Substitutions in a nanobody against a PqqD family protein

The target is a PqqD family protein from the Bacteria candidate phyla, possibly a single domain of it. The site spans a hydrophobic helical surface and a neighboring strand, bordered by charged residues. All structures and binding outcomes here come from computation, not measurement.

Target: MNEPISLASRIAIREDVLSRDLDGELVLLDLRTGVYCSLDPLGTRIWTLTQEGRPLADVVRLVVEEYEITPERFSADLLSFVSSMREKGLVQVDPAPPR

Starting nanobody: QVQLVESGGGLVQAGGSLRLSCAASGLTFSLYAMGWFRQAPGKEREFVAAILRDGTTYYADSVKGRFTISRDNSKNTQYLQMNSLKPEDTAVYYCAALFAFNYVRGEDYDYWGQGTQVTVSS

Folding the sequences together gives this model.
């Protein structure tokens, strides 16, 4: 089931994915499929923040505070990145329940 | 919309120089690694050069010492300075942009330009 991705979404690493930090850059490997990706320092920062259970909106806020960028353009980049990770089978995407 | 628009291609004699530009819009340029690829007629597209967010550069062996990649984040533009051009450099050159991943030598970039023709005559 492909749930829509929004800034209210949270992501979780899939159970069979190994992550390893190599000098500040993460490598992700799906042990069942052999799907592999490597993240640069920004991708690593984004990944770390999402693994703290945050909605993507919080990730945007925190990254925007660290860089001279606009939240609108970064939000589009982040959503595309998360979509790519889901397409690779490395994460599940869970929307936050309404309050 | 993301757009990558290459310019600066053309016809040049062997030994000459060209400078390619790629202007980006619709993305946060400073957060992307940028790359150049090329495809000659009848050949597969191949990696030429990449420049990371921090300015670190990578080159294909065939262009090392002759080509220089650079970027200007204030202009949302990357450049490829091509010196000592050879007929073998004749190809369509493509700008590409990659967010958050570090596999800059592979072709799995997020966005691609339409390409600009470079022709090097003998």
């Amino acid at each position: 089931m492909n749930e829509p991705i929004s800034l209210a979404s949270r992501i979780a690493i899939r159970e069979d994915v190994l992550s390893r930090d190599l000098d500040g850059e993460l490598v992700l490997l799906d042990l069942r499929t052999g799907v592999y990706c490597s993240l640069d320092p920004l991708g690593t920062r984004i990944w770390t923040l999402t693994q703290e259970g945050r909605p993507l909106a919080d990730v945007v806020r925190l990254v925007v505070e660290e860089y001279e960028i606009t939240p609108e353009r970064f939000s589009a980049d982040l959503l595309s990145f998360v979509s790519s990770m889901r397409e690779k089978g490395l994460v599940q995407v869970d929307p936050a329940p309404p309050r | 919309q993301v757009q990558l628009v290459e310019s600066g291609g053309g016809l040049v004699q062997a030994g000459g120089s060209l400078r390619l530009s790629c202007a980006a819009s619709g993305l946060t340029f400073s957060l992307y690694a940028m790359g150049w690829f090329r495809q000659a007629p009848g050949k597969e597209r191949e990696f030429v050069a990449a420049i990371l967010r921090d300015g670190t550069t990578y080159y294909a062996d065939s262009v090392k010492g002759r080509f220089t990649i650079s970027r200007d984040n204030s202009k949302n533009t990357q450049y490829l300075q091509m010196n000592s051009l050879k007929p073998e450099d004749t190809a369509v050159y493509y700008c590409a942009a990659l967010f958050a991943f570090n596999y800059v030598r592979g072709e799995d970039y997020d966005y691609w330009g339409q390409g600009t023709q470079v022709t090097v005559s003998s």

Numbering is sequential along each chain, without an antibody scheme. At the start, the nanobody's CDR3 residues F99 to N102 lie across the site, while T28, L31 and Y32 of CDR1 meet the target around I69 and D77. Each mutant is made from, and compared with, the best design so far, called the parent.

The first mutant, F101T, has reduced predicted binding. The parent's ring packs against target C37, L39, F81, M85 and K88, whereas the small threonine only grazes the surface. The nanobody's N102 also loses its hydrogen bond to the target's L39 backbone, and its D108 loses a salt bridge to target K88.

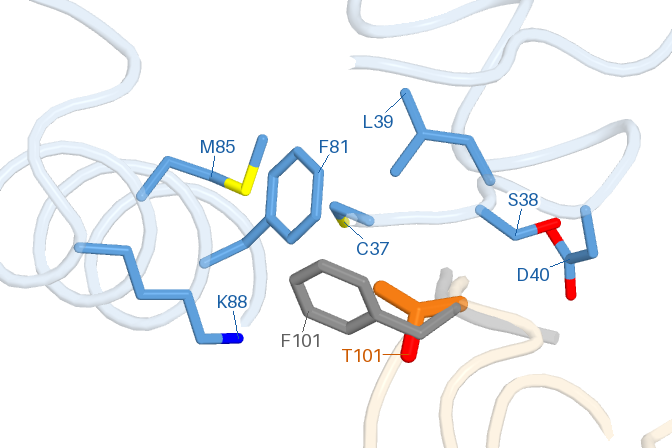
F101T near target C37, L39, F81 and K88, with the old side chain gray, the new one orange and target residues blue. The close-ups each come from a single predicted structure, whose polar contacts are dashed; the text goes by what most predictions agree on, which may be fewer bonds.

With L27F in CDR1, the target is predicted to be engaged about as well as before. Both hydrophobic side chains merely brush target R73 and D77, so the ring adds little. The parent stays.

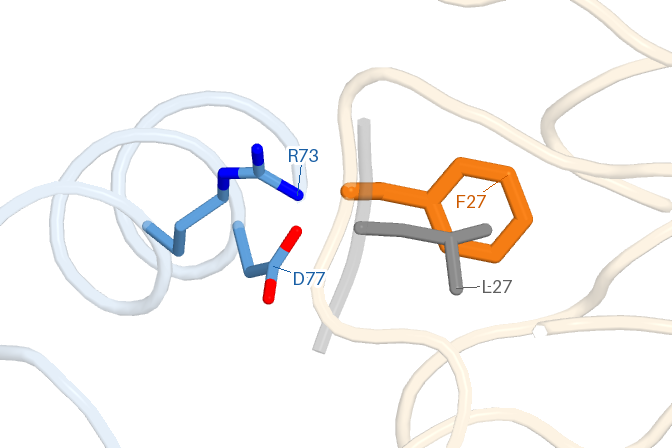
L27F beside target R73 and D77.

With F99N and F101Y together, the nanobody is expected to hold the target far less firmly. No reliable pose emerges. The parent's F99 sits among target L42, I46, F74 and F81, an unlikely home for a polar asparagine, but this mutant cannot separate the two substitutions.

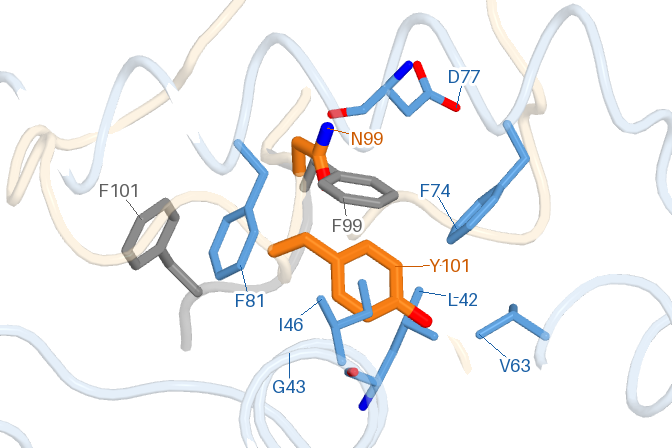
F99N and F101Y, laid onto the parent's pose, with target L42, I46, F74 and F81.

In the L27E mutant, the modelled interaction is greatly weakened, and its pose is uncertain. Leucine's faint target contacts do not explain this. It may instead support the CDR1 loop in a way that a charged side chain cannot.

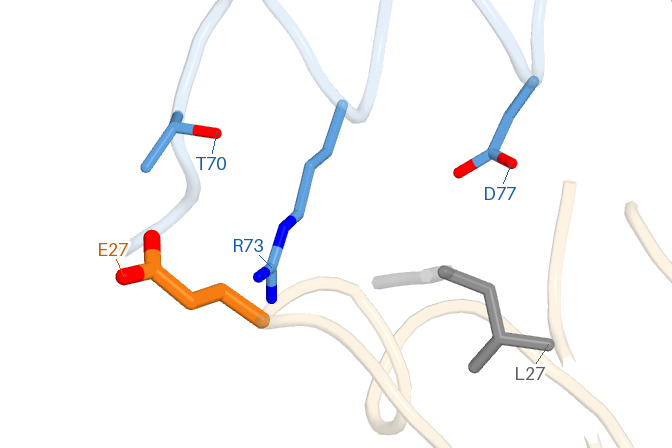
L27E, laid onto the parent's pose, near target T70, R73 and D77.

F99L is a large predicted loss. Leucine keeps the contact with target D77 but gives up the packing against L42, I46, F74 and F81, and a new backbone hydrogen bond from the nanobody's T28 to D77 does not compensate. Hydrophobicity alone seems insufficient without the ring's reach and shape.

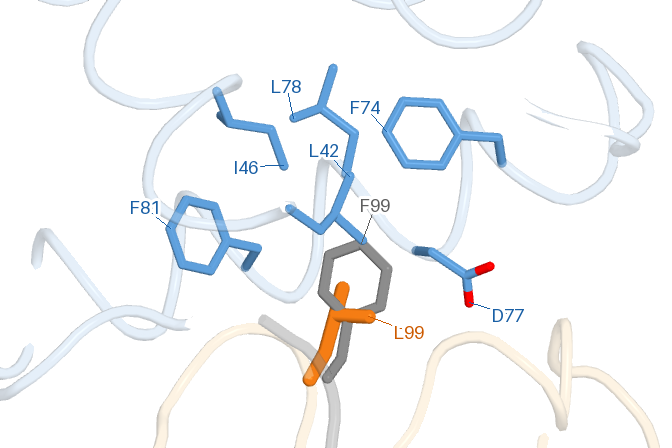
F99L among target L42, I46, F74, D77 and F81.

A100M sharply weakens predicted affinity and leaves no dependable pose. The parent's alanine rests on target F81 and forms a backbone-to-backbone hydrogen bond with D40. So close an approach probably leaves no room for methionine.

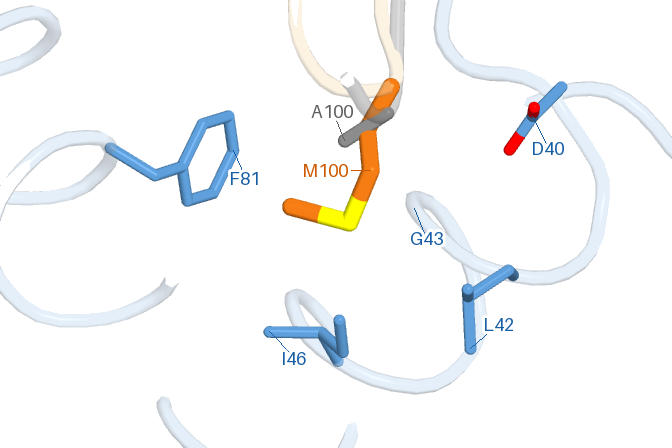
A100M beside target D40, G43 and F81.

F101Y alone improves predicted binding. Tyrosine keeps the packing against target C37, L39, F81 and K88, gives up M85, and adds a hydrogen bond to S84, which its hydroxyl makes possible. This mutant becomes the parent, and it points to F99N as the cause of the earlier pair's loss.

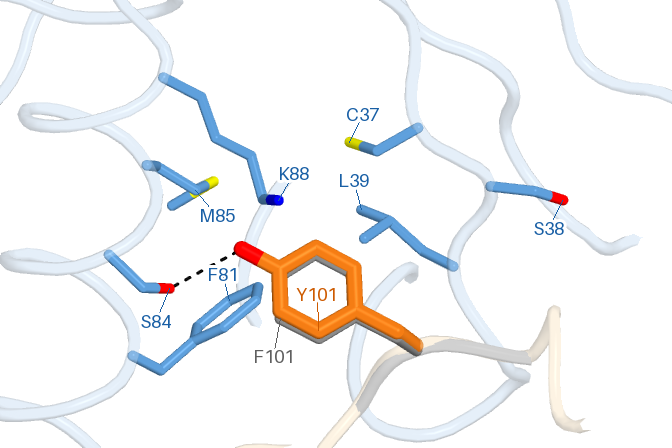
F101Y with target C37, L39, F81, S84 and K88.

With Y101L and D108I in place, computed engagement is far worse, with no trustworthy pose. The pair removes both the ring that bonds to target S84 and the acid that pairs with K88, so neither substitution can be blamed individually.

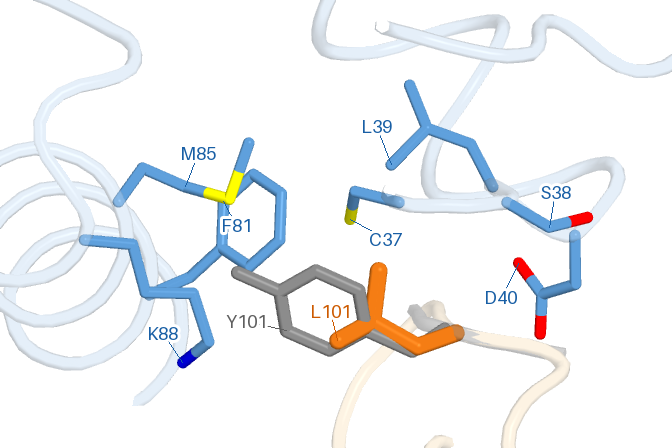
Y101L near target C37, L39, F81 and K88.

With A100S and Y101F, the nanobody is predicted to hold on far less firmly, and its placement is uncertain. Phenylalanine forfeits the hydrogen bond to target S84, but it merely restores the starting residue, which had a clear pose. Suspicion therefore falls on the serine.

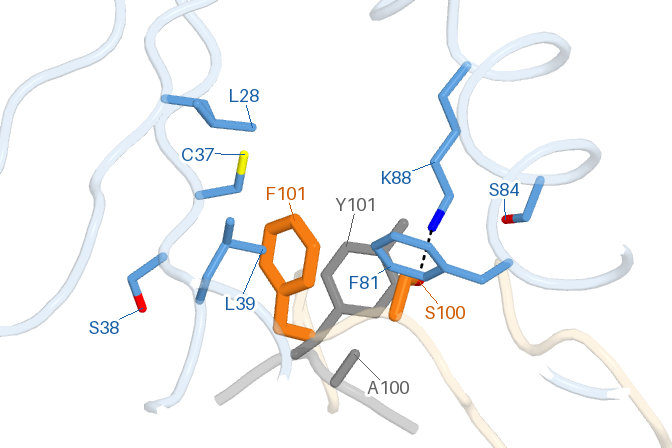
A100S and Y101F with target C37, L39, F81 and S84.

In the Y101H mutant, the modelled interaction is weakened. The smaller, more polar ring still packs on target C37, L39 and F81, but loses K88 and the bond to S84, probably for lack of reach. The nanobody's R53 gains a salt bridge to target D40, while its N102 stops packing on L39.

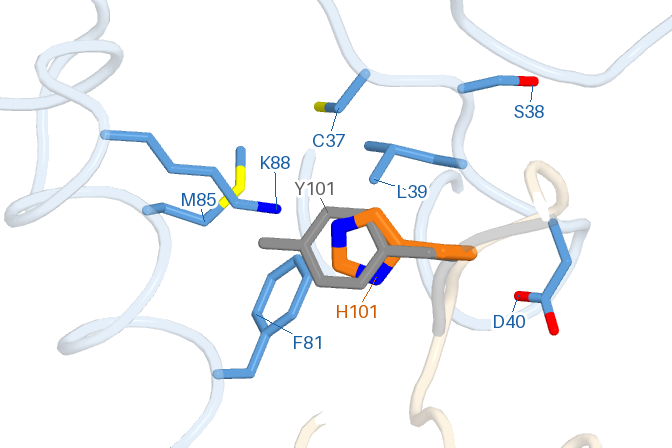
Y101H with target C37, L39, F81 and K88.

A100S alone is a large predicted loss, again without a settled pose. Serine adds only a hydroxyl, but burying that polar group where alanine meets target F81 may be costly. This substitution could account for the loss seen when it was paired with Y101F.

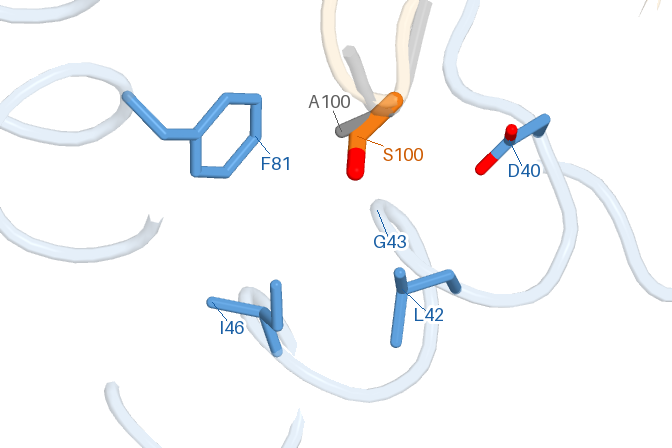
A100S beside target D40, G43 and F81.

L27R with T28I greatly weakens predicted affinity. In the parent, L27 grazes target R73, and T28 packs on I69 and hydrogen-bonds to D77. Neither new residue keeps a stable contact, although the nanobody's R53 gains a salt bridge to target D40. The added charge, the lost hydroxyl or both may unsettle CDR1.

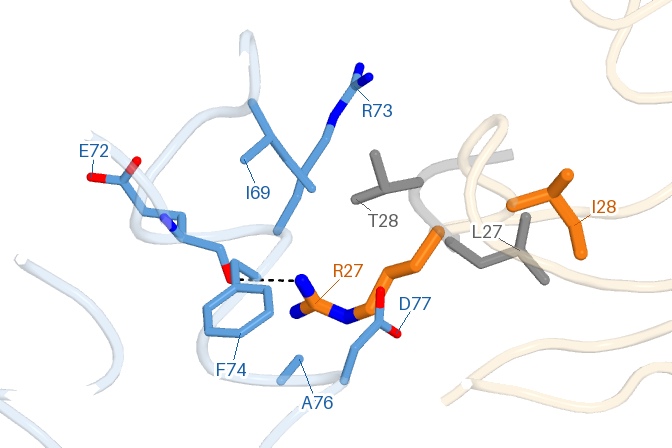
L27R and T28I near target I69, R73 and D77.

L27D strongly reduces predicted binding and yields no clear pose. An acid might seem a good partner for nearby target R73, but aspartate fares like glutamate, consistent with the loop needing a hydrophobic residue here.

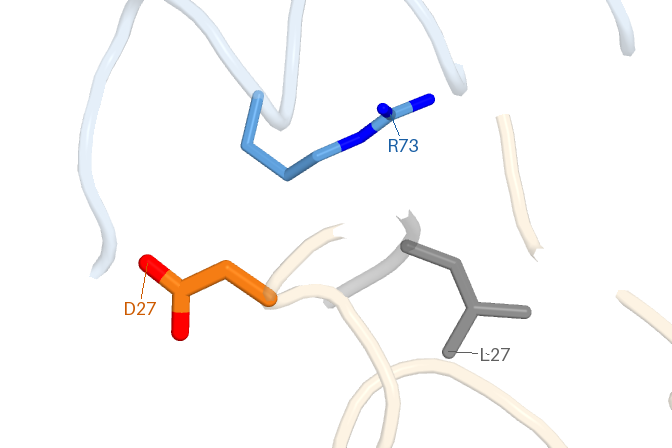
L27D, laid onto the parent's pose, beside target R73.

With L27F and D108M in place, the target is predicted to be engaged less well. F27 now packs on target R73, while M108 only packs on K88, where aspartate made a salt bridge. Since L27F was neutral in the earlier parent, the lost charge pair is the likelier cause.

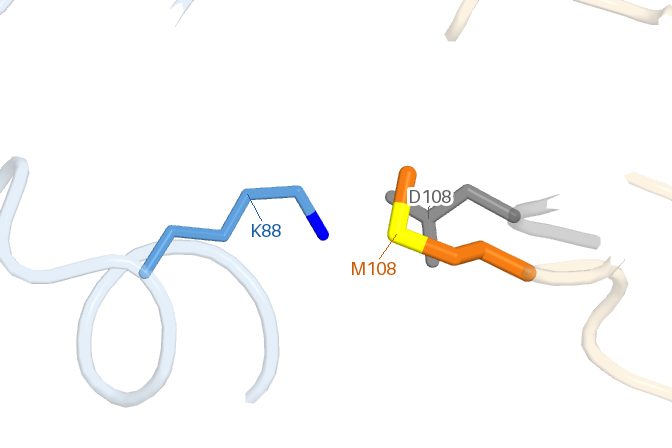
D108M beside target K88.

With A100P and Y103A, the expected hold on the target is far weaker, and no pose is convincing. Proline lacks a backbone NH and restricts the loop, which could disrupt the pairing with target D40. Y103 only skims target S38, but its removal may also contribute.

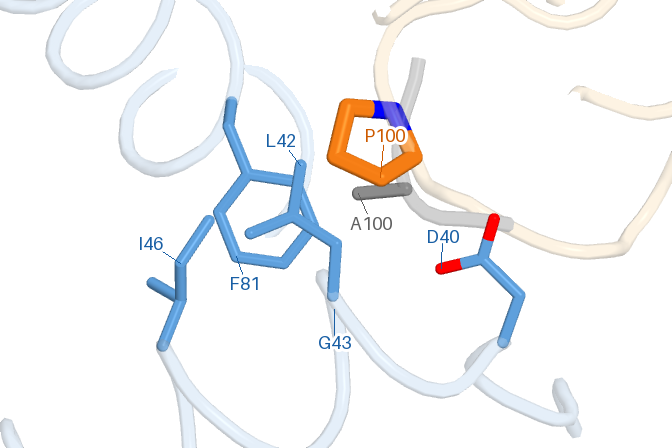
A100P beside target D40, G43 and F81.

In the F99W mutant, the modelled interaction is much weakened and cannot be placed reliably. Tryptophan is aromatic, but probably too bulky for the space among target L42, I46, F74 and F81. With leucine also disfavored, this pocket appears to select for shape.

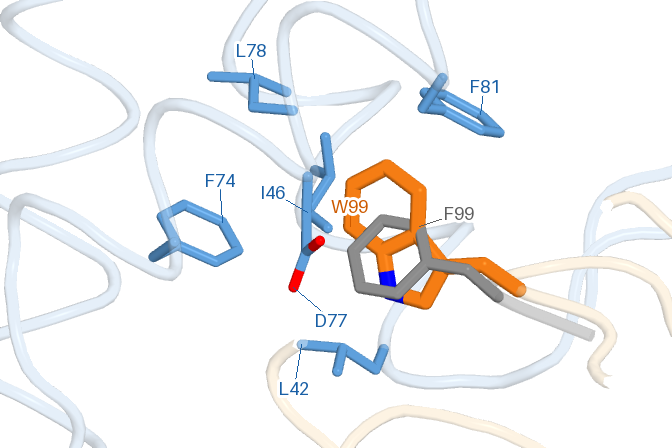
F99W among target L42, I46, F74 and F81.

R53Y with Y101L is a predicted gain. In CDR2, R53 only brushed target D40, L42 and Y67, whereas Y53 packs on E25, D40 and P41 and hydrogen-bonds to E25. L101 keeps only the packing on target F81, losing C37, L39, K88 and the bond to S84. Elsewhere, the nanobody's V2 gains packing on target R73, and its T28 and Y111 gain hydrogen bonds to the E68 backbone and D77, respectively. These additions may offset the lost ring, though neither substitution is tested alone. Both are carried forward.

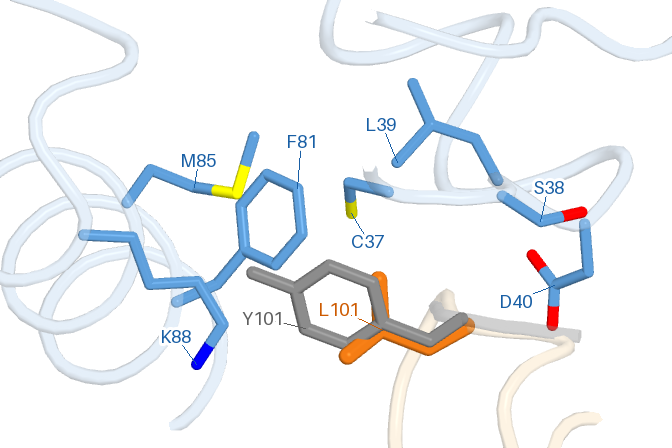
Y101L with target C37, L39, F81 and K88.

This mutant is the best design overall. It differs from the start by R53Y and F101L, and is predicted to bind far better, with a confidently modelled interface.

Final nanobody: QVQLVESGGGLVQAGGSLRLSCAASGLTFSLYAMGWFRQAPGKEREFVAAILYDGTTYYADSVKGRFTISRDNSKNTQYLQMNSLKPEDTAVYYCAALFALNYVRGEDYDYWGQGTQVTVSS

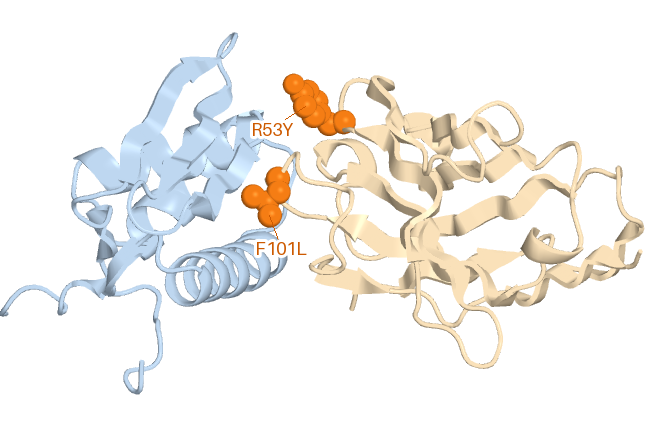
The final complex, with the target pale blue, the nanobody pale orange, and the side chains changed by R53Y and F101L as orange spheres.

Against this target, the predictions favor a closely fitted CDR3. Nanobody position 99 wants phenylalanine in the pocket lined by target L42, I46, F74 and F81, and position 100 wants alanine, with its backbone paired to target D40. Smaller or larger residues at 99, and bulkier or polar ones at 100, are best avoided. N102, never varied, continues the backbone pairing at target S38, and an acid at 108 appears to suit target K88.

Position 101 has more latitude. Tyrosine is the best single substitution tried, and threonine and histidine are disfavored, yet leucine serves alongside a tyrosine at 53 that reaches target E25, D40 and P41. In CDR1, the predictions favor leucine or phenylalanine at 27, avoiding charge there, and the best design retains T28, L31 and Y32 against the target's Y67 to I69 loop and D77.